Q: The target is a copper-binding protein from Bacteroidota, and the binder is an antibody Fv.

Target sequence: MIRRSLLPILLIFGIAGCGPKFEEAEPITDVRVYDGGVGIIIDLVADGQMAVVQHDEIPGFMMAMTMPFGLREDSIRKAIAVGDSIAFDVSFDGIDSWISRVSVLKRP

Starting design: VH: EVQLQQSGPELVKPGASVKVSCKASGYSLTDSHIYWVKQNHGESLEWIAYIKVDVGFTFYNQKFQGKATVTLDKSSSTAFMHLNSLTSEDSAVYYCARLNRGLEFWGQGTLVTVSA VL: QAVVTQESALTTSPGETVTLTCRSSTGAVTDSNYANWVQEKPDHLFSGLIGVKNRRYPGVPARFSGSLTGDKAVLTITGAQTEDEAIYFCALYYNGMFVFGGGTKLTVL

Co-folded model of the target and the binder:
């Protein structure tokens, strides 16, 4: 049972604050685009850098849910508002997801 | 060299709070998430929350909403996780990890023991 | 919701090839699950092995490789070494976050 080390018993901690050291990997530059997103913008957060979208299933990417997506382009930020129904593409690079194309379907 | 350095072990009583720190060195904090992960007694891993370092946005596993609060101090390159209202079920090892196309960089873990 | 399933334990010998699997309760594992692999050595020493797109991180021995095979993510250790005795976790991207498998305890005798 290798978990016996889980009880460092008290006083012998991983003191010294020596965490593992790592060589940083090169960034992955591939971005995948997932189209077919449809949803309603329910909030704009982080000073307009992110939109919270209640969306239907995004084919091949994620189920229907409410999810924050980045907004990286000024043209996209200016095109949308809270309450909008939108069609959108999501781009993902293995770190972040963001709306990379948007059309407003309906405004309240 | 990239390193995530966590604060030391905590032994606390039920109902108390703890604040775990995670200091990053050797890399730029921009365009990354810091993930917080709980390792349970059965060695299973459970994500708690993450923070997008560049914008300070936080996202929580619904299971930990109200239990955990994650913050960031950019000036010290340190992320924090505050756990409140502790019970024995919160006794675990807690990790911070940096997302960079997978969870490559991990802190050494912080043991939290909640004992009557 | 999603449950990520791994073998609980495997035993191998030095020099042998061993394969660890990672399955999703929601269906086949695809490139959109961004499978990645993490090693836990004794005393809670975690490090990444295989990143998204099956990329081996710098410093990880070439005997470690990742792939998608038969609806699963697979970690292959070609020519296992005694120091490879560890717990191996896979993580799959599912609905905005990485979900961990239960981990495979690999014993090298």
């Amino acid at each position: 049972m290798i978990r016996r080390s889980l009880l460092p018993i008290l006083l012998i901690f991983g003191i010294a604050g020596c965490g593992p050291k790592f060589e940083e990997a090169e960034p992955i530059t591939d971005v995948r685009v997932y189209d077919g997103g449809v949803g309603i913008i329910i909030d704009l957060v982080a000073d307009g850098q992110m939109a919270v979208v209640q969306h239907d299933e995004i084919p091949g990417f994620m189920m229907a849910m409410t999810m924050p997506f980045g907004l990286r382009e000024d043209s996209i930020r200016k095109a949308i508002a809270v309450g909008d129904s939108i069609a959108f593409d999501v781009s993902f690079d293995g770190i972040d997801s963001w709306i990379s194309r948007v059309s407003v379907l309906k405004r309240p | 060299e990239v390193q995530l350095q966590q604060s030391g072990p905590e032994l606390v009583k039920p109902g108390a709070s703890v604040k775990v720190s995670c200091k990053a060195s050797g890399y730029s904090l921009t365009d990354s998430h810091i993930y917080w992960v709980k390792q349970n007694h059965g060695e299973s891993l459970e994500w708690i929350a993450y923070i997008k370092v560049d914008v300070g946005f936080t996202f929580y596993n619904q299971k930990f909403q109200g239990k955990a609060t994650v913050t960031l101090d950019k000036s010290s390159s340190t992320a924090f996780m505050h756990l409140n209202s502790l019970t024995s079920e919160d006794s675990a090892v807690y990790y911070c990890a940096r997302l960079n196309r997978g969870l490559e960089f991990w802190g050494q873990g912080t043991l939290v023991t909640v004992s009557a | 919701q999603a449950v990520v399933t791994q073998e609980s334990a495997l035993t191998t010998s030095p020099g042998e090839t061993v394969t660890l699997t990672c399955r999703s309760s929601t269906g086949a594992v695809t490139d959109s699950n961004y499978a990645n692999w993490v090693q836990e050595k004794p005393d809670h020493l975690f490090s990444g092995l295989i990143g998204v797109k099956n990329r081996r991180y710098p410093g990880v021995p070439a005997r470690f490789s990742g792939s998608l095979t038969g609806d699963k993510a697979v970690l292959t250790i070609t020519g296992a070494q005694t120091e490879d005795e560890a717990i191996y976790f896979c993580a799959l991207y599912y609905n905005g976050m990485f979900v961990f498998g239960g981990g495979t305890k690999l014993t090298v005798l």

How does this design sit on the target?

A: All structures and outcomes here are computed predictions, untested by experiment. Numbering runs sequentially along each chain, without an antibody scheme.

Heavy His33 hydrogen-bonds to target Asp96, and heavy Lys52 forms a salt bridge with it. Heavy Val55, Phe57 and Phe59 in CDR-H2 cover a patch including target Val45, Met50 and Pro68, while heavy Arg101 reaches target Ile28 and Ile95. Light Ser32 and Tyr34 hydrogen-bond to target Tyr34, light Tyr93 lies against target Phe61 and Phe92, and light Asn95 meets target Met62, Met63 and Met65.

Q: Each trial starts from the best design so far, the parent. The first is heavy p.Val55Leu, where valine touches target Ala46 and Gln49. Would swapping the parent for this variant improve predicted binding?

A: No, it's a lateral change. Leucine touches target Gln49 and Met50 in a shifted pose, while heavy Lys52 loses its contact with that methionine. The gains and losses may cancel.

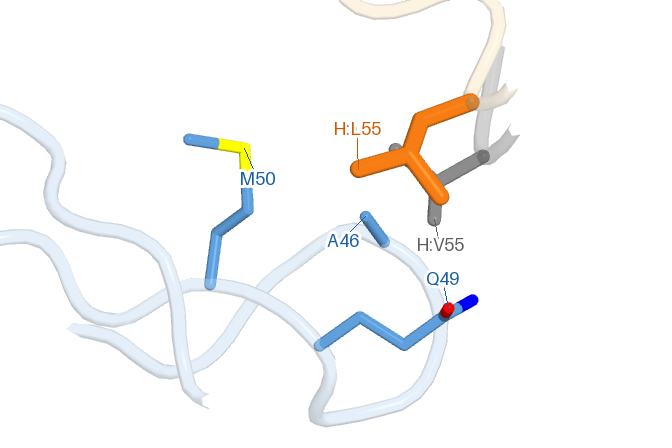
Heavy p.Val55Leu beside target Ala46, Gln49 and Met50, with the old side chain gray, the new one orange and target residues blue. In every panel, a dashed line is a polar contact in that particular model; some don't hold up in repeat predictions, and the text doesn't count them.

Q: Light p.Phe98Trp changes a CDR-L3 residue with no consistent target contact. Is predicted binding preserved?

A: Preserved and improved, so this becomes the parent. Tryptophan only grazes target Gly94, but the pose shifts and light Tyr34 also meets that glycine. The larger ring may help indirectly, by adjusting how neighbouring residues sit.

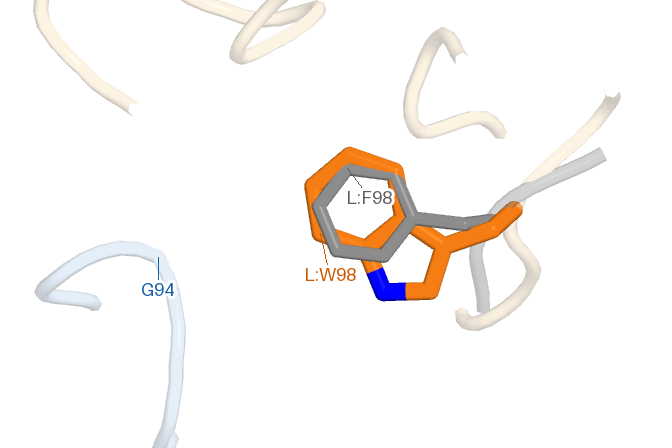
Light p.Phe98Trp with target Gly94.

Q: Heavy p.Arg101Leu comes with light p.Asp31Glu. In this parent, the arginine rests on target Ile95 and the aspartate forms a salt bridge with target Arg32. Does the pair gain or lose affinity?

A: It loses a great deal of predicted affinity and is dropped. Leucine touches target Ile28, Gly94 and Ile95, and glutamate keeps the salt bridge. The pose moves, bringing the heavy chain's first two residues against target Lys21, Phe22 and Glu24 and separating light Tyr34 from target Gly94. That rearrangement may be costly, but neither mutation can be blamed alone.

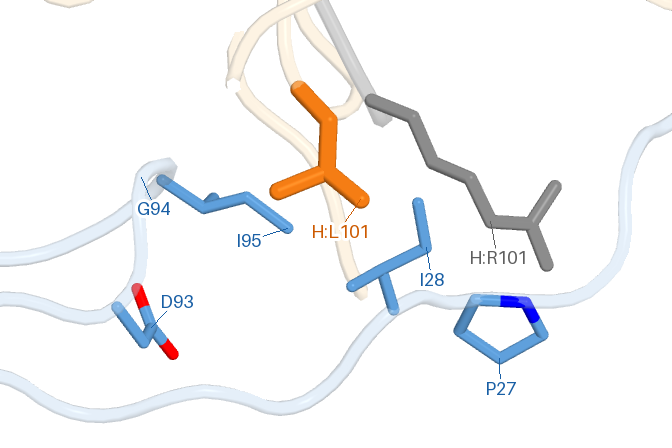
Heavy p.Arg101Leu with target Ile28, Gly94 and Ile95, the old binder laid onto the new pose.

Q: Light p.Tyr93Phe alters the CDR-L3 ring lying against target Phe61 and Phe92. Would it improve on the parent?

A: No, it's a large predicted setback, with no reliable pose to inspect. Only the hydroxyl is removed, which suggests that it matters, although the parent's target contacts don't show why.

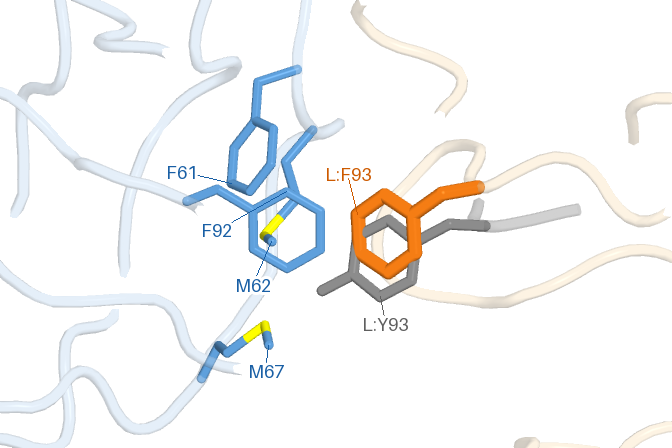
Light p.Tyr93Phe with target Phe61, Met62, Met67 and Phe92.

Q: Heavy p.Gly102Arg adds a side chain in CDR-H3, where glycine makes no lasting target contact. Is binding preserved in the model?

A: Preserved and improved, and the mutation is carried forward. In a shifted pose, arginine lies along target Glu23, Glu24 and Ala25 and hydrogen-bonds to the Glu24 backbone. Its length probably brings this acidic loop within reach.

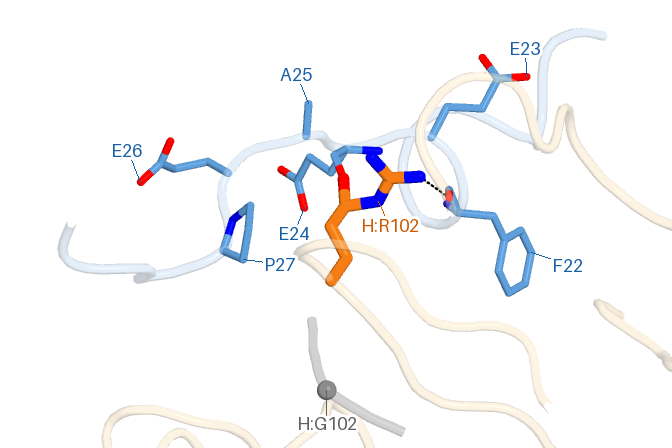
Heavy p.Gly102Arg with target Glu23, Glu24 and Ala25, the old binder laid onto the new pose.

Q: Heavy p.Phe57Tyr changes a ring now touching target Met50 and Pro68. Does predicted affinity rise or fall?

A: Neither; it is conserved, and the parent stays. Tyrosine touches target Val45 and Pro68, and heavy Leu99 picks up target Ile95. Either aromatic ring seems to suit this hydrophobic patch.

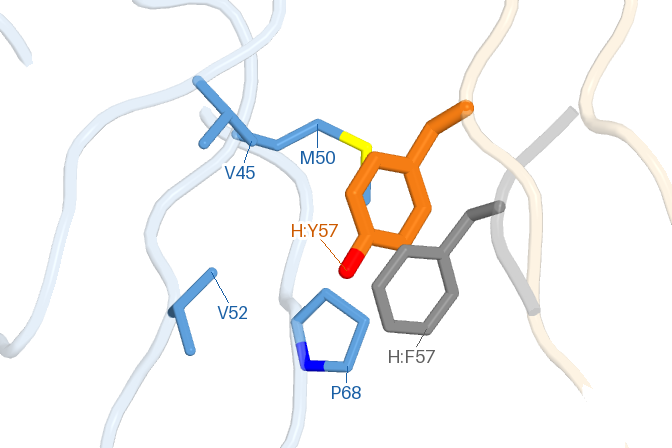
Heavy p.Phe57Tyr with target Val45, Met50 and Pro68.

Q: Light p.Trp98Gln replaces the tryptophan that brushes target Gly94. Would that swap improve the design?

A: No, it's a predicted setback. Glutamine finds no stable target contact, the pose shifts, and light Ser32 loses its hydrogen bond to the target Gly60 backbone. Since tryptophan outperforms both phenylalanine and glutamine, its bulk may support the surrounding loops.

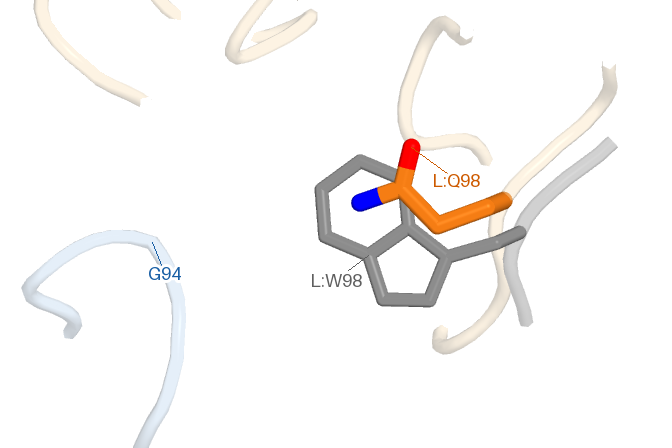
Light p.Trp98Gln with target Gly94.

Q: Heavy p.Phe59Tyr adds a hydroxyl to the ring resting on target Met67 and Pro68. Is predicted binding preserved?

A: Yes, essentially preserved, and the parent is kept. Tyrosine touches the same two residues, suggesting that the ring does the work.

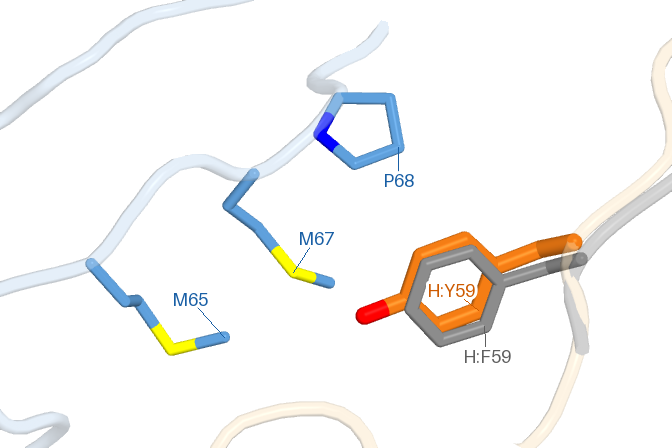
Heavy p.Phe59Tyr with target Met65, Met67 and Pro68.

Q: Heavy p.Arg102Asn replaces the arginine lying along target Glu23 to Ala25. Does the variant gain or lose affinity?

A: It loses predicted affinity. The pose shifts, and asparagine touches only target Ala25, without the backbone hydrogen bond. Although polar, it is probably too short to span the loop.

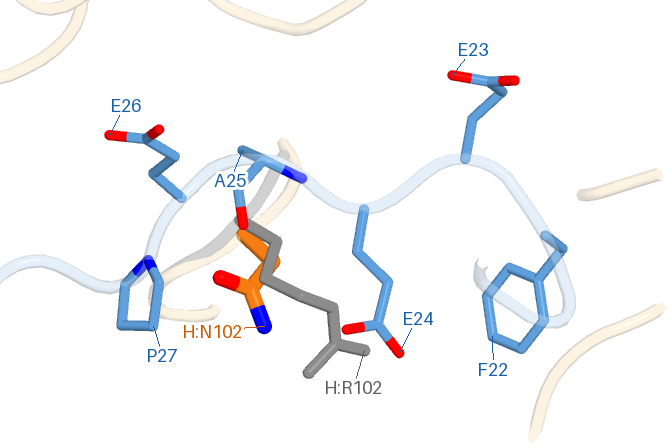
Heavy p.Arg102Asn with target Glu23, Glu24 and Ala25.

Q: Heavy p.Arg102Leu changes that same arginine, together with light p.Tyr93Val at the ring against target Phe61 and Phe92. Would this pair improve on the parent?

A: No, it's a setback in the predictions. Leucine touches target Leu6 instead of the acidic loop, and valine keeps only target Phe92. As the pose moves, light Tyr34 gains hydrogen bonds to the backbones of target Asp30 and Phe92, but light Ser32 loses its bonds to target Tyr34 and Gly60. Either shorter side chain could contribute to the loss.

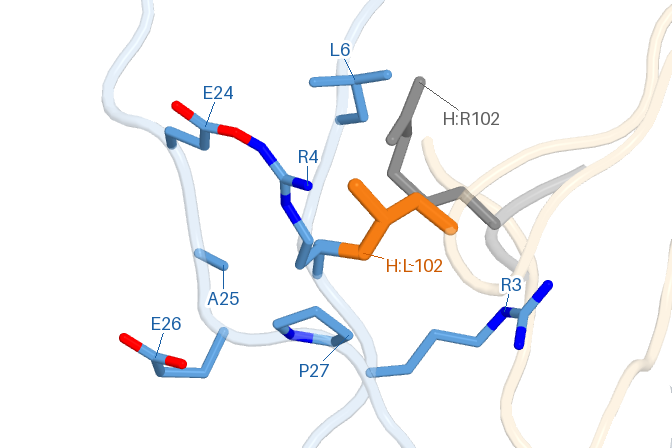
Heavy p.Arg102Leu with target Leu6, Glu24 and Ala25.

Q: Heavy p.Arg102Tyr puts a ring in place of the arginine along target Glu23 to Ala25. Is modelled binding preserved?

A: Yes, essentially preserved, though the parent keeps arginine. Tyrosine rests on target Pro27 instead. Positive charge therefore seems dispensable here: a large side chain that reaches some part of this loop may be enough.

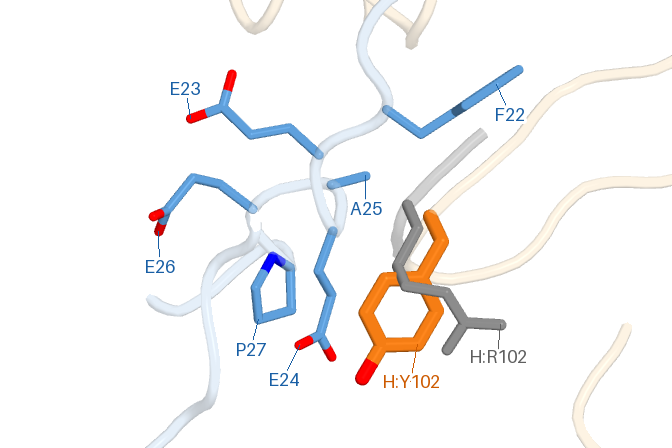
Heavy p.Arg102Tyr with target Glu23, Glu24, Ala25 and Pro27.

Q: Heavy p.Val55Asn puts a polar residue where valine now touches target Gln49. Is affinity gained or lost?

A: Neither; predicted affinity is conserved, and valine stays. Asparagine skims target Ala46, Gln49 and Met50, while light Pro58 gains a contact with target Phe22. With valine, leucine and asparagine performing alike, this position appears permissive.

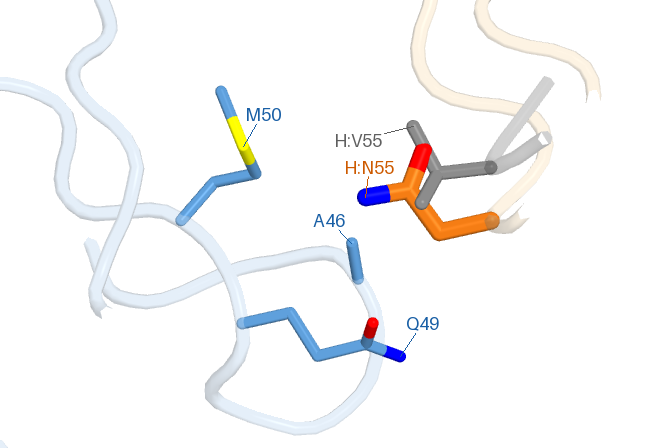
Heavy p.Val55Asn with target Ala46, Gln49 and Met50.

Q: Light p.Ser32Asn changes a CDR-L1 serine that hydrogen-bonds to target Tyr34 and the Gly60 backbone. Would adopting it improve predicted binding?

A: No, it's a lateral move and isn't adopted. Asparagine keeps both bonds and adds one to target Arg32 in a shifted pose. An extra hydrogen bond may bring little when it replaces bonds to water.

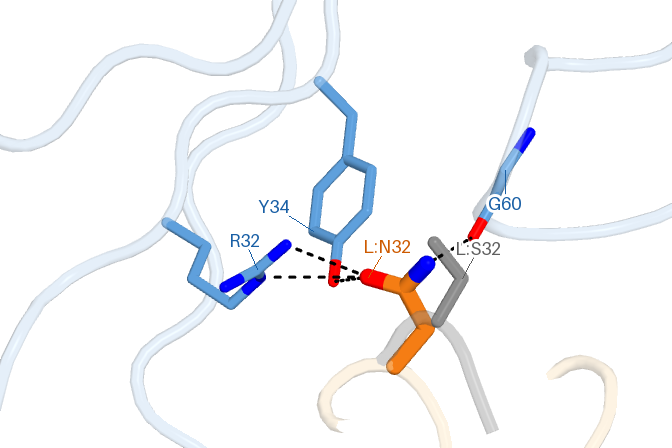
Light p.Ser32Asn with target Arg32, Tyr34 and Gly60.

Q: Heavy p.Leu99Arg and heavy p.Arg101Leu come together in CDR-H3. In the parent, the leucine has no persistent target contact, and the arginine only grazes target Pro27, Thr29, Asp93 and Ile95. Is predicted binding preserved?

A: Preserved and improved, making this the parent. Both new side chains lie against target Ile95, and heavy Leu101 also meets target Asp93. The pose shifts, heavy Val55 gains target Met50, and light Lys53 no longer sits close to the like-charged target Arg32. Closer packing and less repulsion may both help, but neither mutation is isolated. Heavy p.Arg101Leu also belongs to the earlier pair that fares far worse, so its partner mutation or the parent appears to matter.

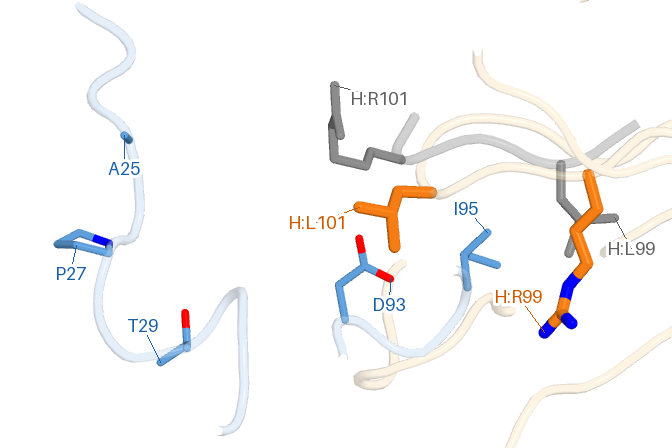
Heavy p.Arg101Leu and heavy p.Leu99Arg with target Pro27, Thr29, Asp93 and Ile95.

Q: Light p.Ser32Asn returns on this parent, where serine still bonds to target Tyr34 and Gly60. Does it gain or lose affinity here?

A: Neither; computed affinity is conserved, and serine stays. Asparagine makes the same contacts, this time without the bond to target Arg32. Either small polar residue seems adequate.

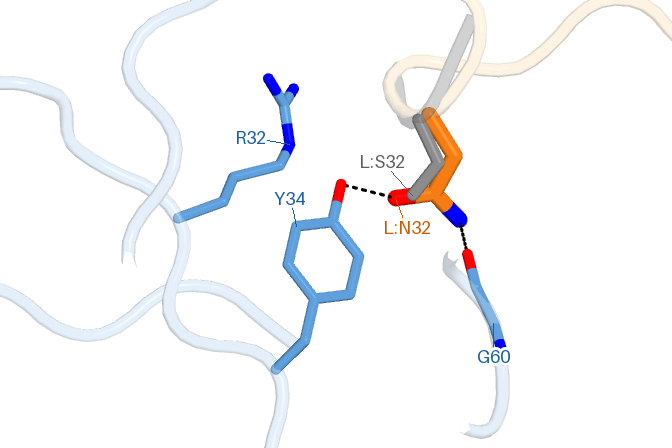
Light p.Ser32Asn with target Arg32, Tyr34 and Gly60.

Q: Light p.Lys53Ala shortens a CDR-L2 lysine resting against target Asp30. Would swapping the parent for this variant be an improvement?

A: No, it's a large predicted setback, and the binder can no longer be placed with confidence. Lysine's reach and positive charge may suit the aspartate, but that contact alone doesn't explain so large a loss.

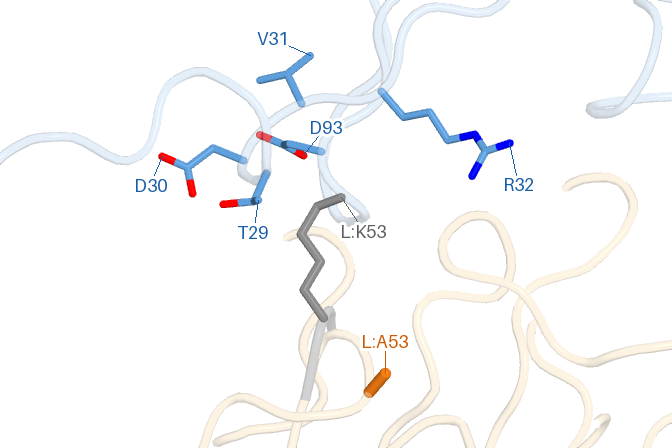
Light p.Lys53Ala with target Asp30, Arg32 and Asp93, the variant laid onto the earlier design's pose.

Q: Which design is best overall?

A: The one carrying light p.Phe98Trp with heavy p.Gly102Arg, p.Leu99Arg and p.Arg101Leu. It is predicted to bind far better than the starting design, and its interface is modelled with confidence.

Final design: VH: EVQLQQSGPELVKPGASVKVSCKASGYSLTDSHIYWVKQNHGESLEWIAYIKVDVGFTFYNQKFQGKATVTLDKSSSTAFMHLNSLTSEDSAVYYCARRNLRLEFWGQGTLVTVSA VL: QAVVTQESALTTSPGETVTLTCRSSTGAVTDSNYANWVQEKPDHLFSGLIGVKNRRYPGVPARFSGSLTGDKAVLTITGAQTEDEAIYFCALYYNGMWVFGGGTKLTVL

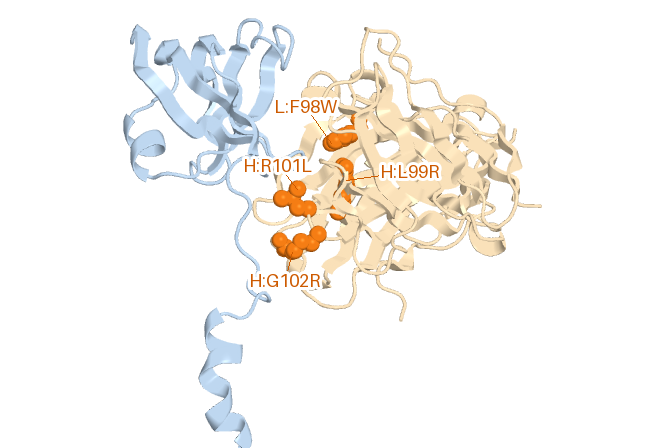
The whole final complex, with the target pale blue, the binder pale orange and side chains that differ from the start as orange spheres.

Q: What does this target want from a binder?

A: The predictions favor aromatic rings on its hydrophobic patches: light Tyr93 against target Phe61 and Phe92, and phenylalanine or tyrosine at heavy 57 and 59 around target Pro68. Alongside these, they favor lysine at light 53 beside target Asp30, and serine or asparagine at light 32 to bond with target Tyr34 and Gly60.

They also favor tryptophan at light 98, heavy Arg99 and Leu101 as a pair around target Ile95, and arginine or tyrosine at heavy 102. Heavy Arg102 is not among the final design's main contacts, so its role there is less certain.

The final interface also joins heavy His33 and Lys52 to target Asp96, light Asp31 to target Arg32, light Tyr34 to target Tyr34 and Phe92, and light Asn95 to target Met62 and Met63, though no trial isolates these positions.

The predictions argue against phenylalanine at light 93, alanine at light 53, glutamine at light 98, and glycine or asparagine at heavy 102. They also disfavor two pairs: heavy Leu101 with light Glu31, and heavy Leu102 with light Val93. Heavy 55, by contrast, appears to leave room for variation.